# Reshaping a helical minibinder against an IS5/IS1182 family transposase

The target, a bacterial IS5/IS1182 family transposase or one domain of it: MKAFKRYRDYGFFDQDIRLTKLSKLGDPLEKLNQGVDFELFRKVLENGFEKVAKGKGGRRPFDYVMMFKILILQRYYNLSDDQIEYQIKDRMSFMRFLNLTISDDIPDSKTVWNFREQMVNLELVDLVFDLFFKRIRTFRTCCK

The starting design, a 64-residue minibinder: ERRYIKRLRRYYSEFRDIVAEIINDGGGDDDDDVRYILFSFSLLFDFLVNLATIRIRKEKKKKQ

Computed backbone of the complex, before any changes:
């Protein structure tokens, strides 16, 4: 009895089909993107990390808003730095949330850990809180 | 540090007030759109509180 192939390789469109099915089931990460405009945090993150990025040799930094969203995934799903790297590679909903393709590089656990430490060390926590409160106060008044 | 704890308490109080106002203005929390936005804001707030807690713990270790 031989093993046999029963299907064509539809890998190019298979991700789109599965993502559409996930949306129909209710993807909480899609809802999170709709409720929070994460680009609001970009300038605060870029300005803060620019102070540390000088003298960094040879490496391209990962997108700061993407790294911020990775920390949120860790908190929401209770994942360690080692676990989040694997889960991003394995979950289509995470890749969509982070705006990543299969060919994009994924930060390793050390990179994630360092980003979280620098968020704290660069005193960005209160600045991000201020932006968060500005966003949700604006939502309260949007219908008038 | 004591200032960080005071700030965190203020953030909790302010978030609670805003959520209550959203529920009152939206006619309750049974609206699907209101539920999803409150979920999103609560999740992000919880994440930010966690970062603030890490900062407090690091400040305690520096004193020791």
């Amino acid at each position: 009895m031989k093993a046999f192939k029963r299907y064509r390789d539809y890998g190019f469109f298979d991700q789109d089909i599965r993502l559409t099915k996930l949306s129909k089931l209710g993807d909480p990460l899609e809802k999170l993107n709709q409720g929070v405009d994460f680009e609001l945090f970009r300038k605060v993150l870029e300005n803060g990390f620019e102070k540390v990025a000088k003298g960094k040799g040879g490496r391209r930094p990962f997108d700061y808003v993407m790294m911020f969203k990775i920390l949120i995934l860790q908190r929401y799903y209770n994942l360690s730095d080692d676990q989040i790297e694997y889960q991003i590679k394995d979950r289509m909903s995470f890749m969509r949330f982070l705006n990543l393709t299969i060919s994009d590089d994924i930060p390793d656990s050390k990179t994630v850990w360092n980003f979280r430490e620098q968020m704290v060390n660069l005193e960005l926590v209160d600045l991000v809180f201020d932006l968060f409160f500005k966003r949700i106060r604006t939502f309260r008044t949007c219908c008038k | 540090e004591r200032r960080y704890i005071k700030r965190l308490r203020r953030y909790y109080s302010e978030f609670r007030d805003i959520v209550a106002e959203i529920i009152n203005d939206g006619g309750g929390d049974d609206d699907d759109d209101v539920r999803y936005i409150l979920f999103s804001f609560s999740l992000l707030f919880d994440f930010l509180v966690n970062l603030a807690t890490i900062r407090i713990r690091k400040e305690k270790k520096k004193k020791q």

The site was mostly helical, with a hydrophobic surface including the target's L32, V36, F68, I72, F129, F132, F133 and I136, bordered by its charged R75, D126, R137 and R140. The binder laid two helices against it. All structures and binding outcomes here were predicted by computer, and none was measured. Replacements always refer to the binder.

## The middle of helix 2 and its flanks

The first design was F41L+L44Q+F45H. Binder F41 had touched the target's V36, I136 and F139, while L44 and F45 shared its F132. Introduced into the starting design, these replacements produced a large predicted loss in binding. No reliable pose emerged, probably because polar side chains suited this oily surface poorly.

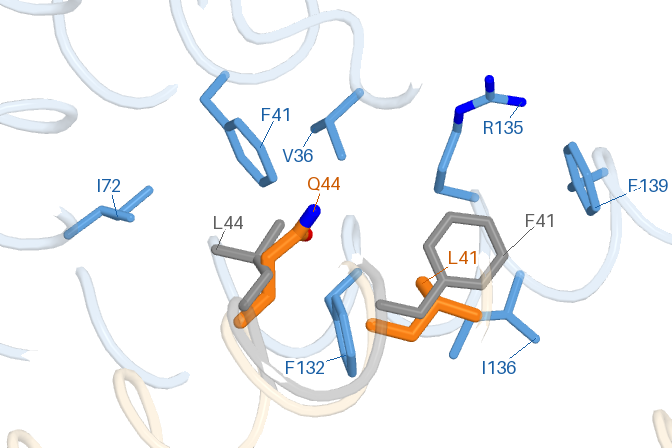
L44Q and F41L near target V36, I72, F132 and I136, with old side chains gray, new ones orange and target residues blue. Dashes in these pictures mark polar contacts in a single prediction; the text follows the consensus of the predictions, so the two can differ.

In E21D+Y36I+I37T, the original residues had met the target's R140, K31 and F139, respectively. This variant was predicted to bind more tightly than the start and was carried forward. Each smaller side chain kept its partner, including the salt bridge at position 21, and binder D25 reached target K144. Trimming the rim may have helped the helices settle, though no replacement could be credited individually.

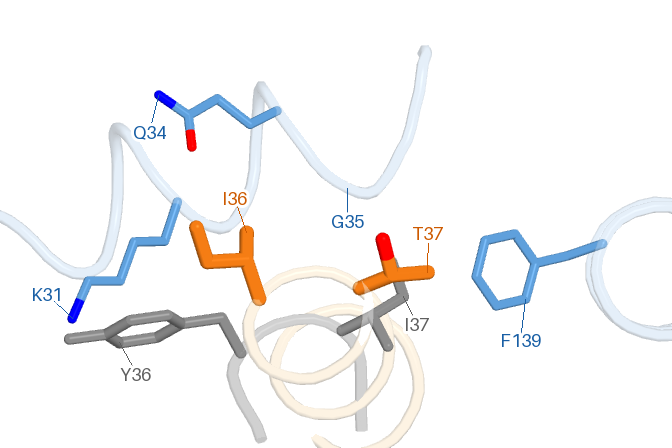
Y36I and I37T beside target K31, Q34, G35 and F139.

F39L+K58Y changed a ring lying against target P28 and K31, and a lysine that paired with target E117 and hydrogen-bonded to N121. The modelled complex was less stable than with the best design so far. L39 had no lasting contact, and Y58 traded the salt bridge for a hydrogen bond, so either end of helix 2 could have lost grip.

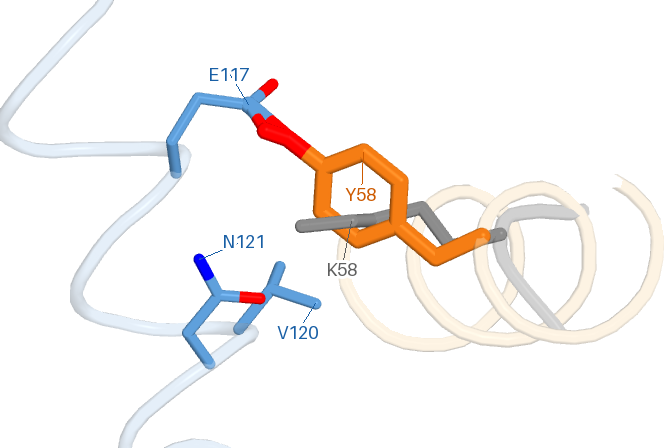
K58Y with target E117, V120 and N121.

Next came I18K+L43F+L44Y. I18 had rested against target F133, I136 and R140, L43 against L32 and Y76, and L44 in a pocket including V36, F68 and F132. In predicted binding, the variant greatly underperformed the best design so far. It had no dependable pose, plausibly because larger rings crowded the interface or lysine brought charge onto a nonpolar patch.

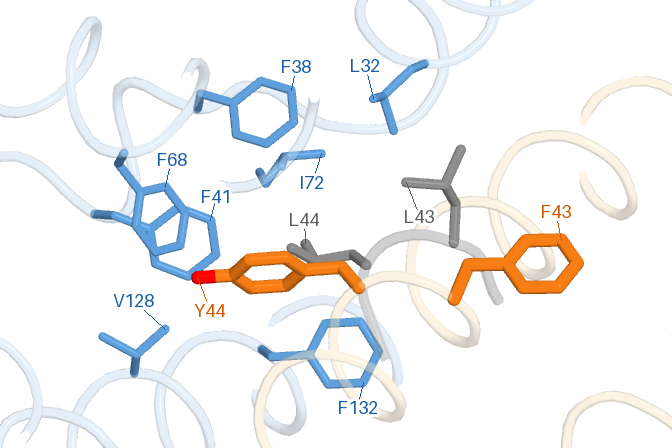
L44Y and L43F, laid onto the earlier design's pose, among target L32, F38, F68, I72 and F132.

E14W+F39Y+F41L altered a salt bridge to target R137, the ring beside its P28 and K31, and the ring spanning its V36, F132, R135, I136 and F139. Predicted binding was severely impaired. Y39 added a hydrogen bond to target Y76, but W14 could not pair with R137 and L41 no longer reached V36 or R135. Those losses apparently outweighed the gain.

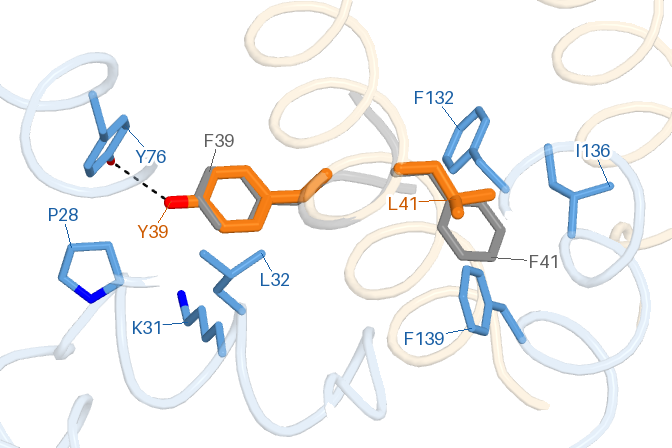
F41L and F39Y with target P28, K31, Y76, F132, I136 and F139.

## The target's aromatic patch and R75

In F45D+D46E, the old phenylalanine had touched target F129 and F132, and the aspartate had paired with target R75. Computed affinity fell sharply relative to the best design so far. The binder could not be placed with confidence. A carboxylate is costly to bury against aromatic rings, making F45D the likelier cause.

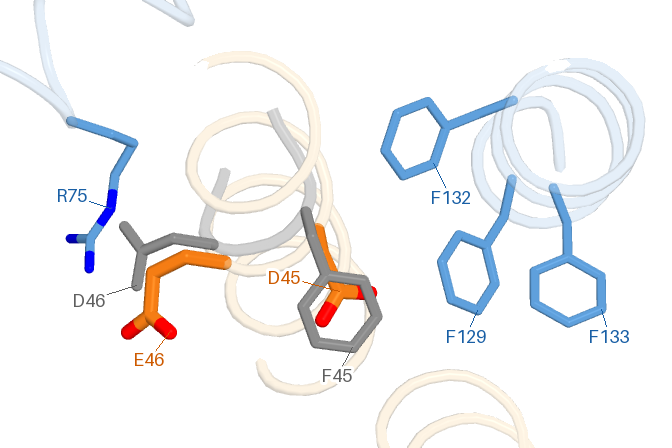
F45D and D46E near target R75, F129, F132 and F133.

Y11W+F15I acted on helix 1, where Y11 had hydrogen-bonded to target D126 and touched F129 and F133, and F15 had covered its F132, F133 and I136. The pair produced a large loss in predicted binding. Both new residues kept the hydrophobic partners, while W11 lacked the hydrogen bond. Such modest contact changes did not explain so large a drop.

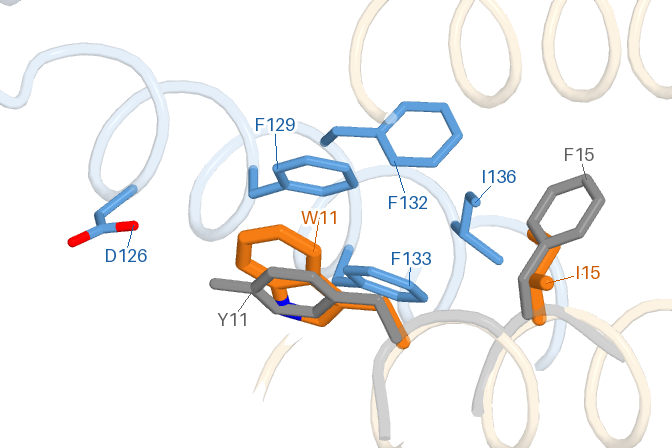
F15I and Y11W against target D126, F129, F132, F133 and I136.

L43F+F45Q+F47Y changed L43, beside target L32 and Y76, F45, on its F129 and F132, and F47, among its F68, L71, I72 and R75. The variant was expected to bind far less tightly than the best design so far. No trustworthy pose was found. Added bulk may have contributed, but every polar replacement at 45 had now accompanied this result.

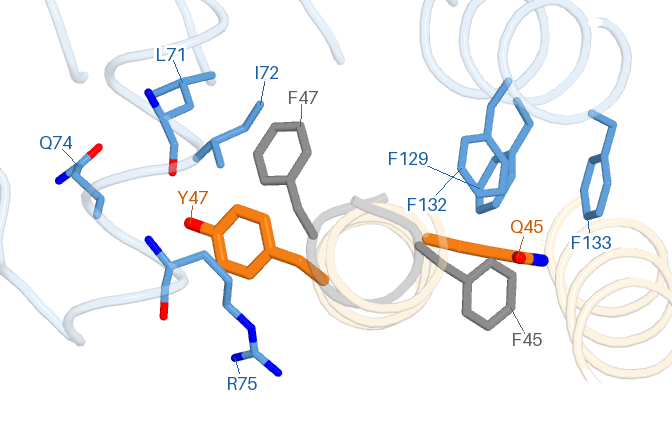
F47Y and F45Q, laid onto the earlier design's pose, near target L71, I72, R75, F129 and F132.

In L48F+V49M+N50Q, L48 had sat against target V128, F129 and F132, V49 had grazed its F129, and N50 had met its R75. The predicted complex was much less stable. F48 additionally reached the target's F41 and F68, M49 touched F129 and Q50 stayed by R75, yet helix 1 contacts shifted. The extra volume may have disturbed the fit: more contact need not mean better packing.

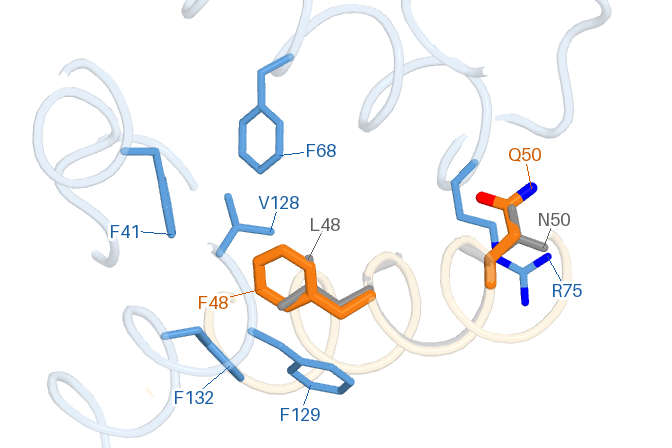
L48F and N50Q with target F41, F68, R75, V128, F129 and F132.

## Around the target's I136 and F139

E14D+F41L shortened the partner of target R137 and the ring that stretched from target V36 to F139. Its modelled binding underperformed the best design so far. D14 lost the salt bridge, and L41 held only F132 and I136. Both positions seemed to need their reach, though neither was changed alone.

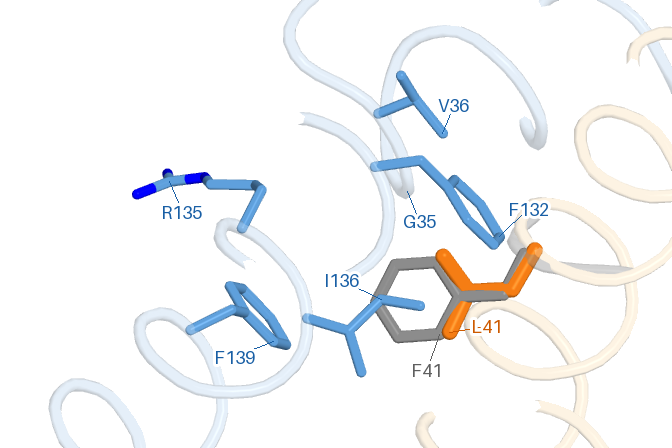
F41L among target V36, F132, R135, I136 and F139.

In I22L+S40W, I22 had touched target F139 and R140, while S40 had nestled by its L32 and G35 and hydrogen-bonded to the K31 backbone. Binding was impaired in the prediction. L22 only brushed its partners, W40 kept just L32, and neighbouring binder F39 left target P28 and K31. Tryptophan was probably too large for such a close approach.

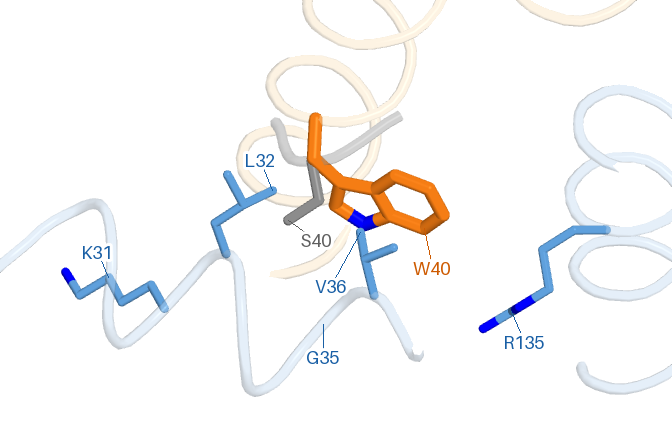
S40W beside target K31, L32, G35 and V36.

I18S+L44G replaced the residue on target F133, I136 and R140 and the one in the pocket around target V36, F68 and F132. Predicted affinity fell steeply. No reliable pose remained, presumably because both helices gave up hydrophobic bulk, and glycine also tends to destabilize a helix.

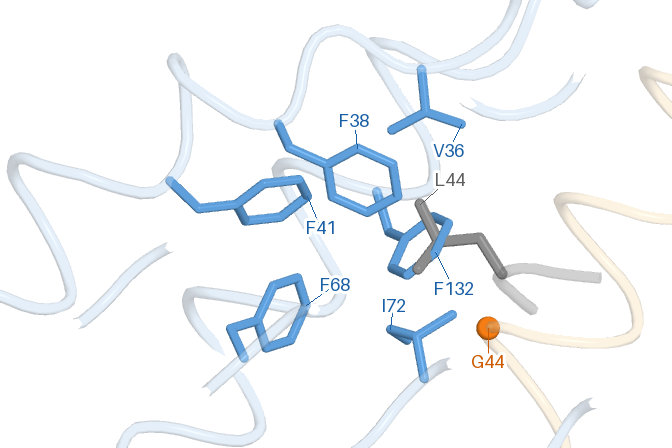
L44G in the pocket of target V36, F38, F41, F68, I72 and F132.

## Around the target's I72 and R75

Y11N+F47M changed the tyrosine bonded to target D126 and the ring among target F68, L71, I72 and R75. It produced no net change in predicted binding and was not kept. M47 retained the ring's partners, suggesting that a flexible hydrophobic chain could substitute. N11 still touched target F129 and F133 without bonding to D126, so that bond appeared dispensable.

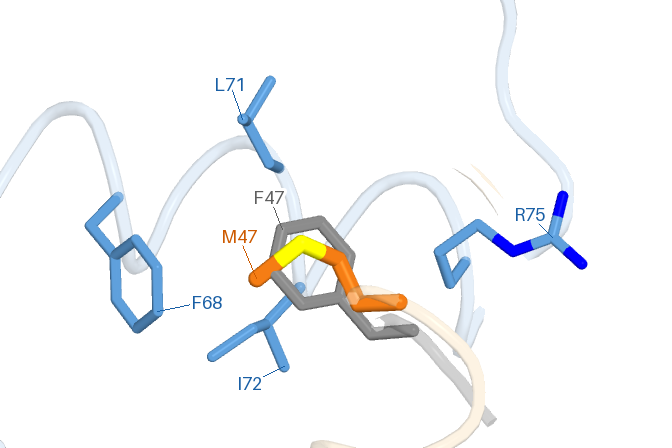
F47M against target F68, L71, I72 and R75.

In L43V+N50E, the leucine had touched target L32 and Y76, and the asparagine target R75. The variant was predicted to bind more tightly and became the best design so far. Both kept their partners, while binder F39, A52 and I54 gained contact with target Y76, F129 and R116, respectively. Valine may have let helix 2 sit closer, and glutamate may have complemented R75's charge, although no salt bridge appeared.

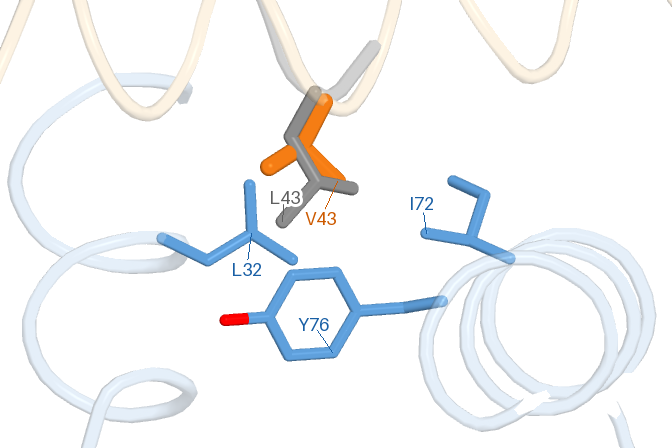
L43V with target L32, I72 and Y76.

R3F+D46E+F47A involved R3, which had no persistent target contact, D46, paired with target R75, and the F47 ring next to that arginine. The complex was computed to be less stable than with the best design so far. F3 stayed unengaged and E46 kept the salt bridge, but A47 lost target F68 and L71. The vacated space was the likeliest cause.

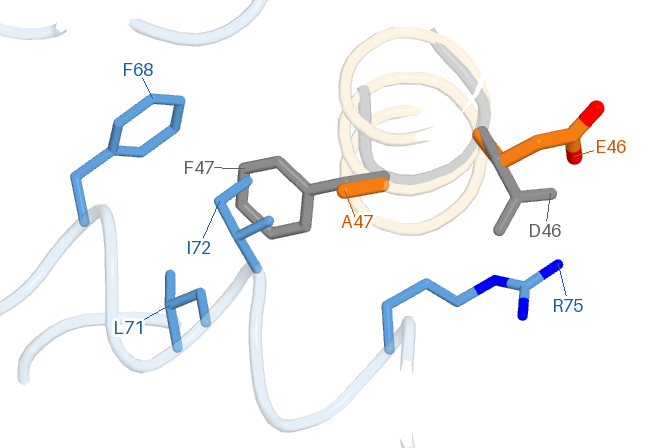
F47A and D46E near target F68, L71, I72 and R75.

## The pockets beneath helix 2

I22Y+L48Y replaced I22, by target F139 and R140, and L48, against target V128, F129 and F132. Its predicted binding fell far short of the best design so far. Y22 kept only R140. Y48 left V128 and F132 and hydrogen-bonded to target D126, while binder F15 lost target F132 and I136. As with phenylalanine, a ring at 48 seemed to disrupt the fit.

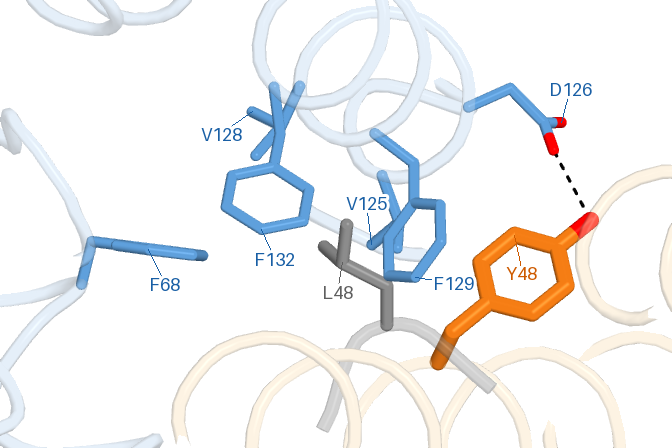
L48Y among target F68, V125, D126, V128, F129 and F132.

R16E+L44I+F47A combined a position without lasting target contact with L44 and F47, which both touched target F68 and I72. Modelled binding was impaired. E16 remained unengaged, I44 gained target L32 but lost its F41, F68 and I72, and A47 again lost F68 and L71. Neither residue now covered F68, which may have mattered.

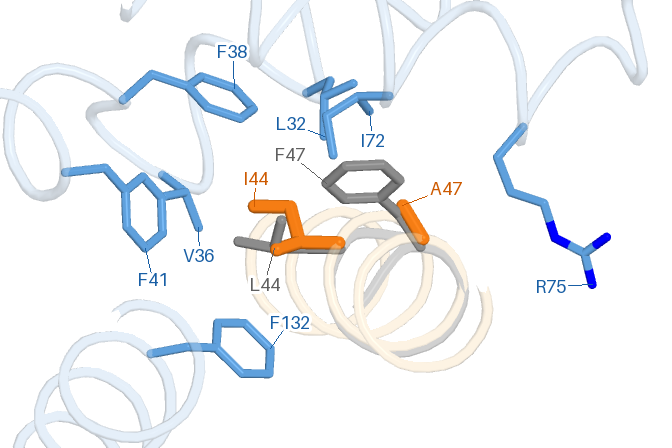
L44I and F47A with target L32, V36, F38, I72, R75 and F132.

G26Q+L44I paired a glycine that had no steady partner with the same pocket leucine. Predicted affinity stayed level, and the best design so far was retained. Q26 made no lasting contact, and I44 held target V36, F38 and F132. Isoleucine thus appeared acceptable, pointing to F47A as the main liability in the previous design.

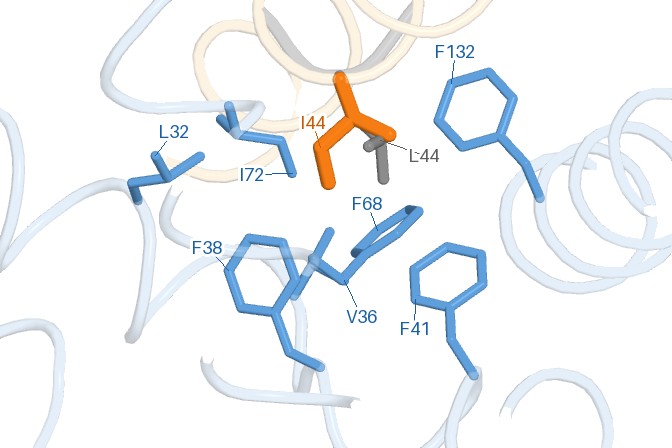
L44I among target L32, V36, F38, F41, F68, I72 and F132.

## The whole interface

The overall best design carried E21D+Y36I+I37T+L43V+N50E. It was predicted to bind better than the start, with a confidently modelled interface.

Its sequence: ERRYIKRLRRYYSEFRDIVADIINDGGGDDDDDVRITLFSFSVLFDFLVELATIRIRKEKKKKQ

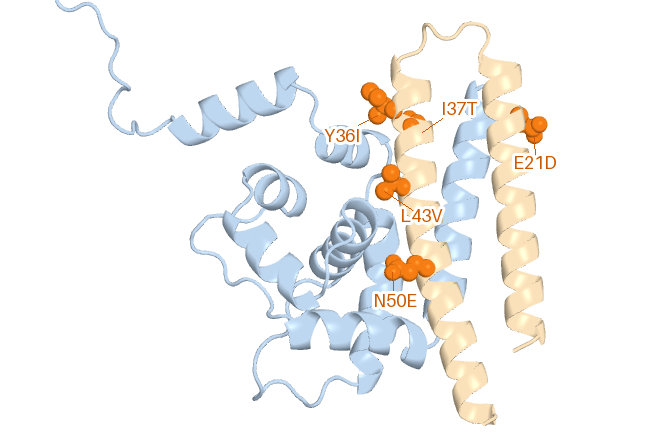
The whole final complex, with the target pale blue, the binder pale orange and side chains that differ from the start as orange spheres.

The predictions favored a closely fitted hydrophobic core on helix 2: phenylalanine at binder positions 41 and 45, leucine or isoleucine at 44, phenylalanine or methionine at 47, and leucine at 48. On helix 1, they favored keeping F15, I18 and I22 over the target's stretch from F132 to R140. Around this core, they favored compact residues at 36, 37, 40 and 43, and complementary charges: binder E14 by target R137, D21 by R140, D46 and E50 by R75, and K58 by E117.

Because replacements came in groups, these preferences remained inferences. The predictions argued against polar residues at 18, 44 and 45, shrinking 41, cutting 44 or 47 down to glycine or alanine, and placing aromatic rings at 40, 43, 44 or 48.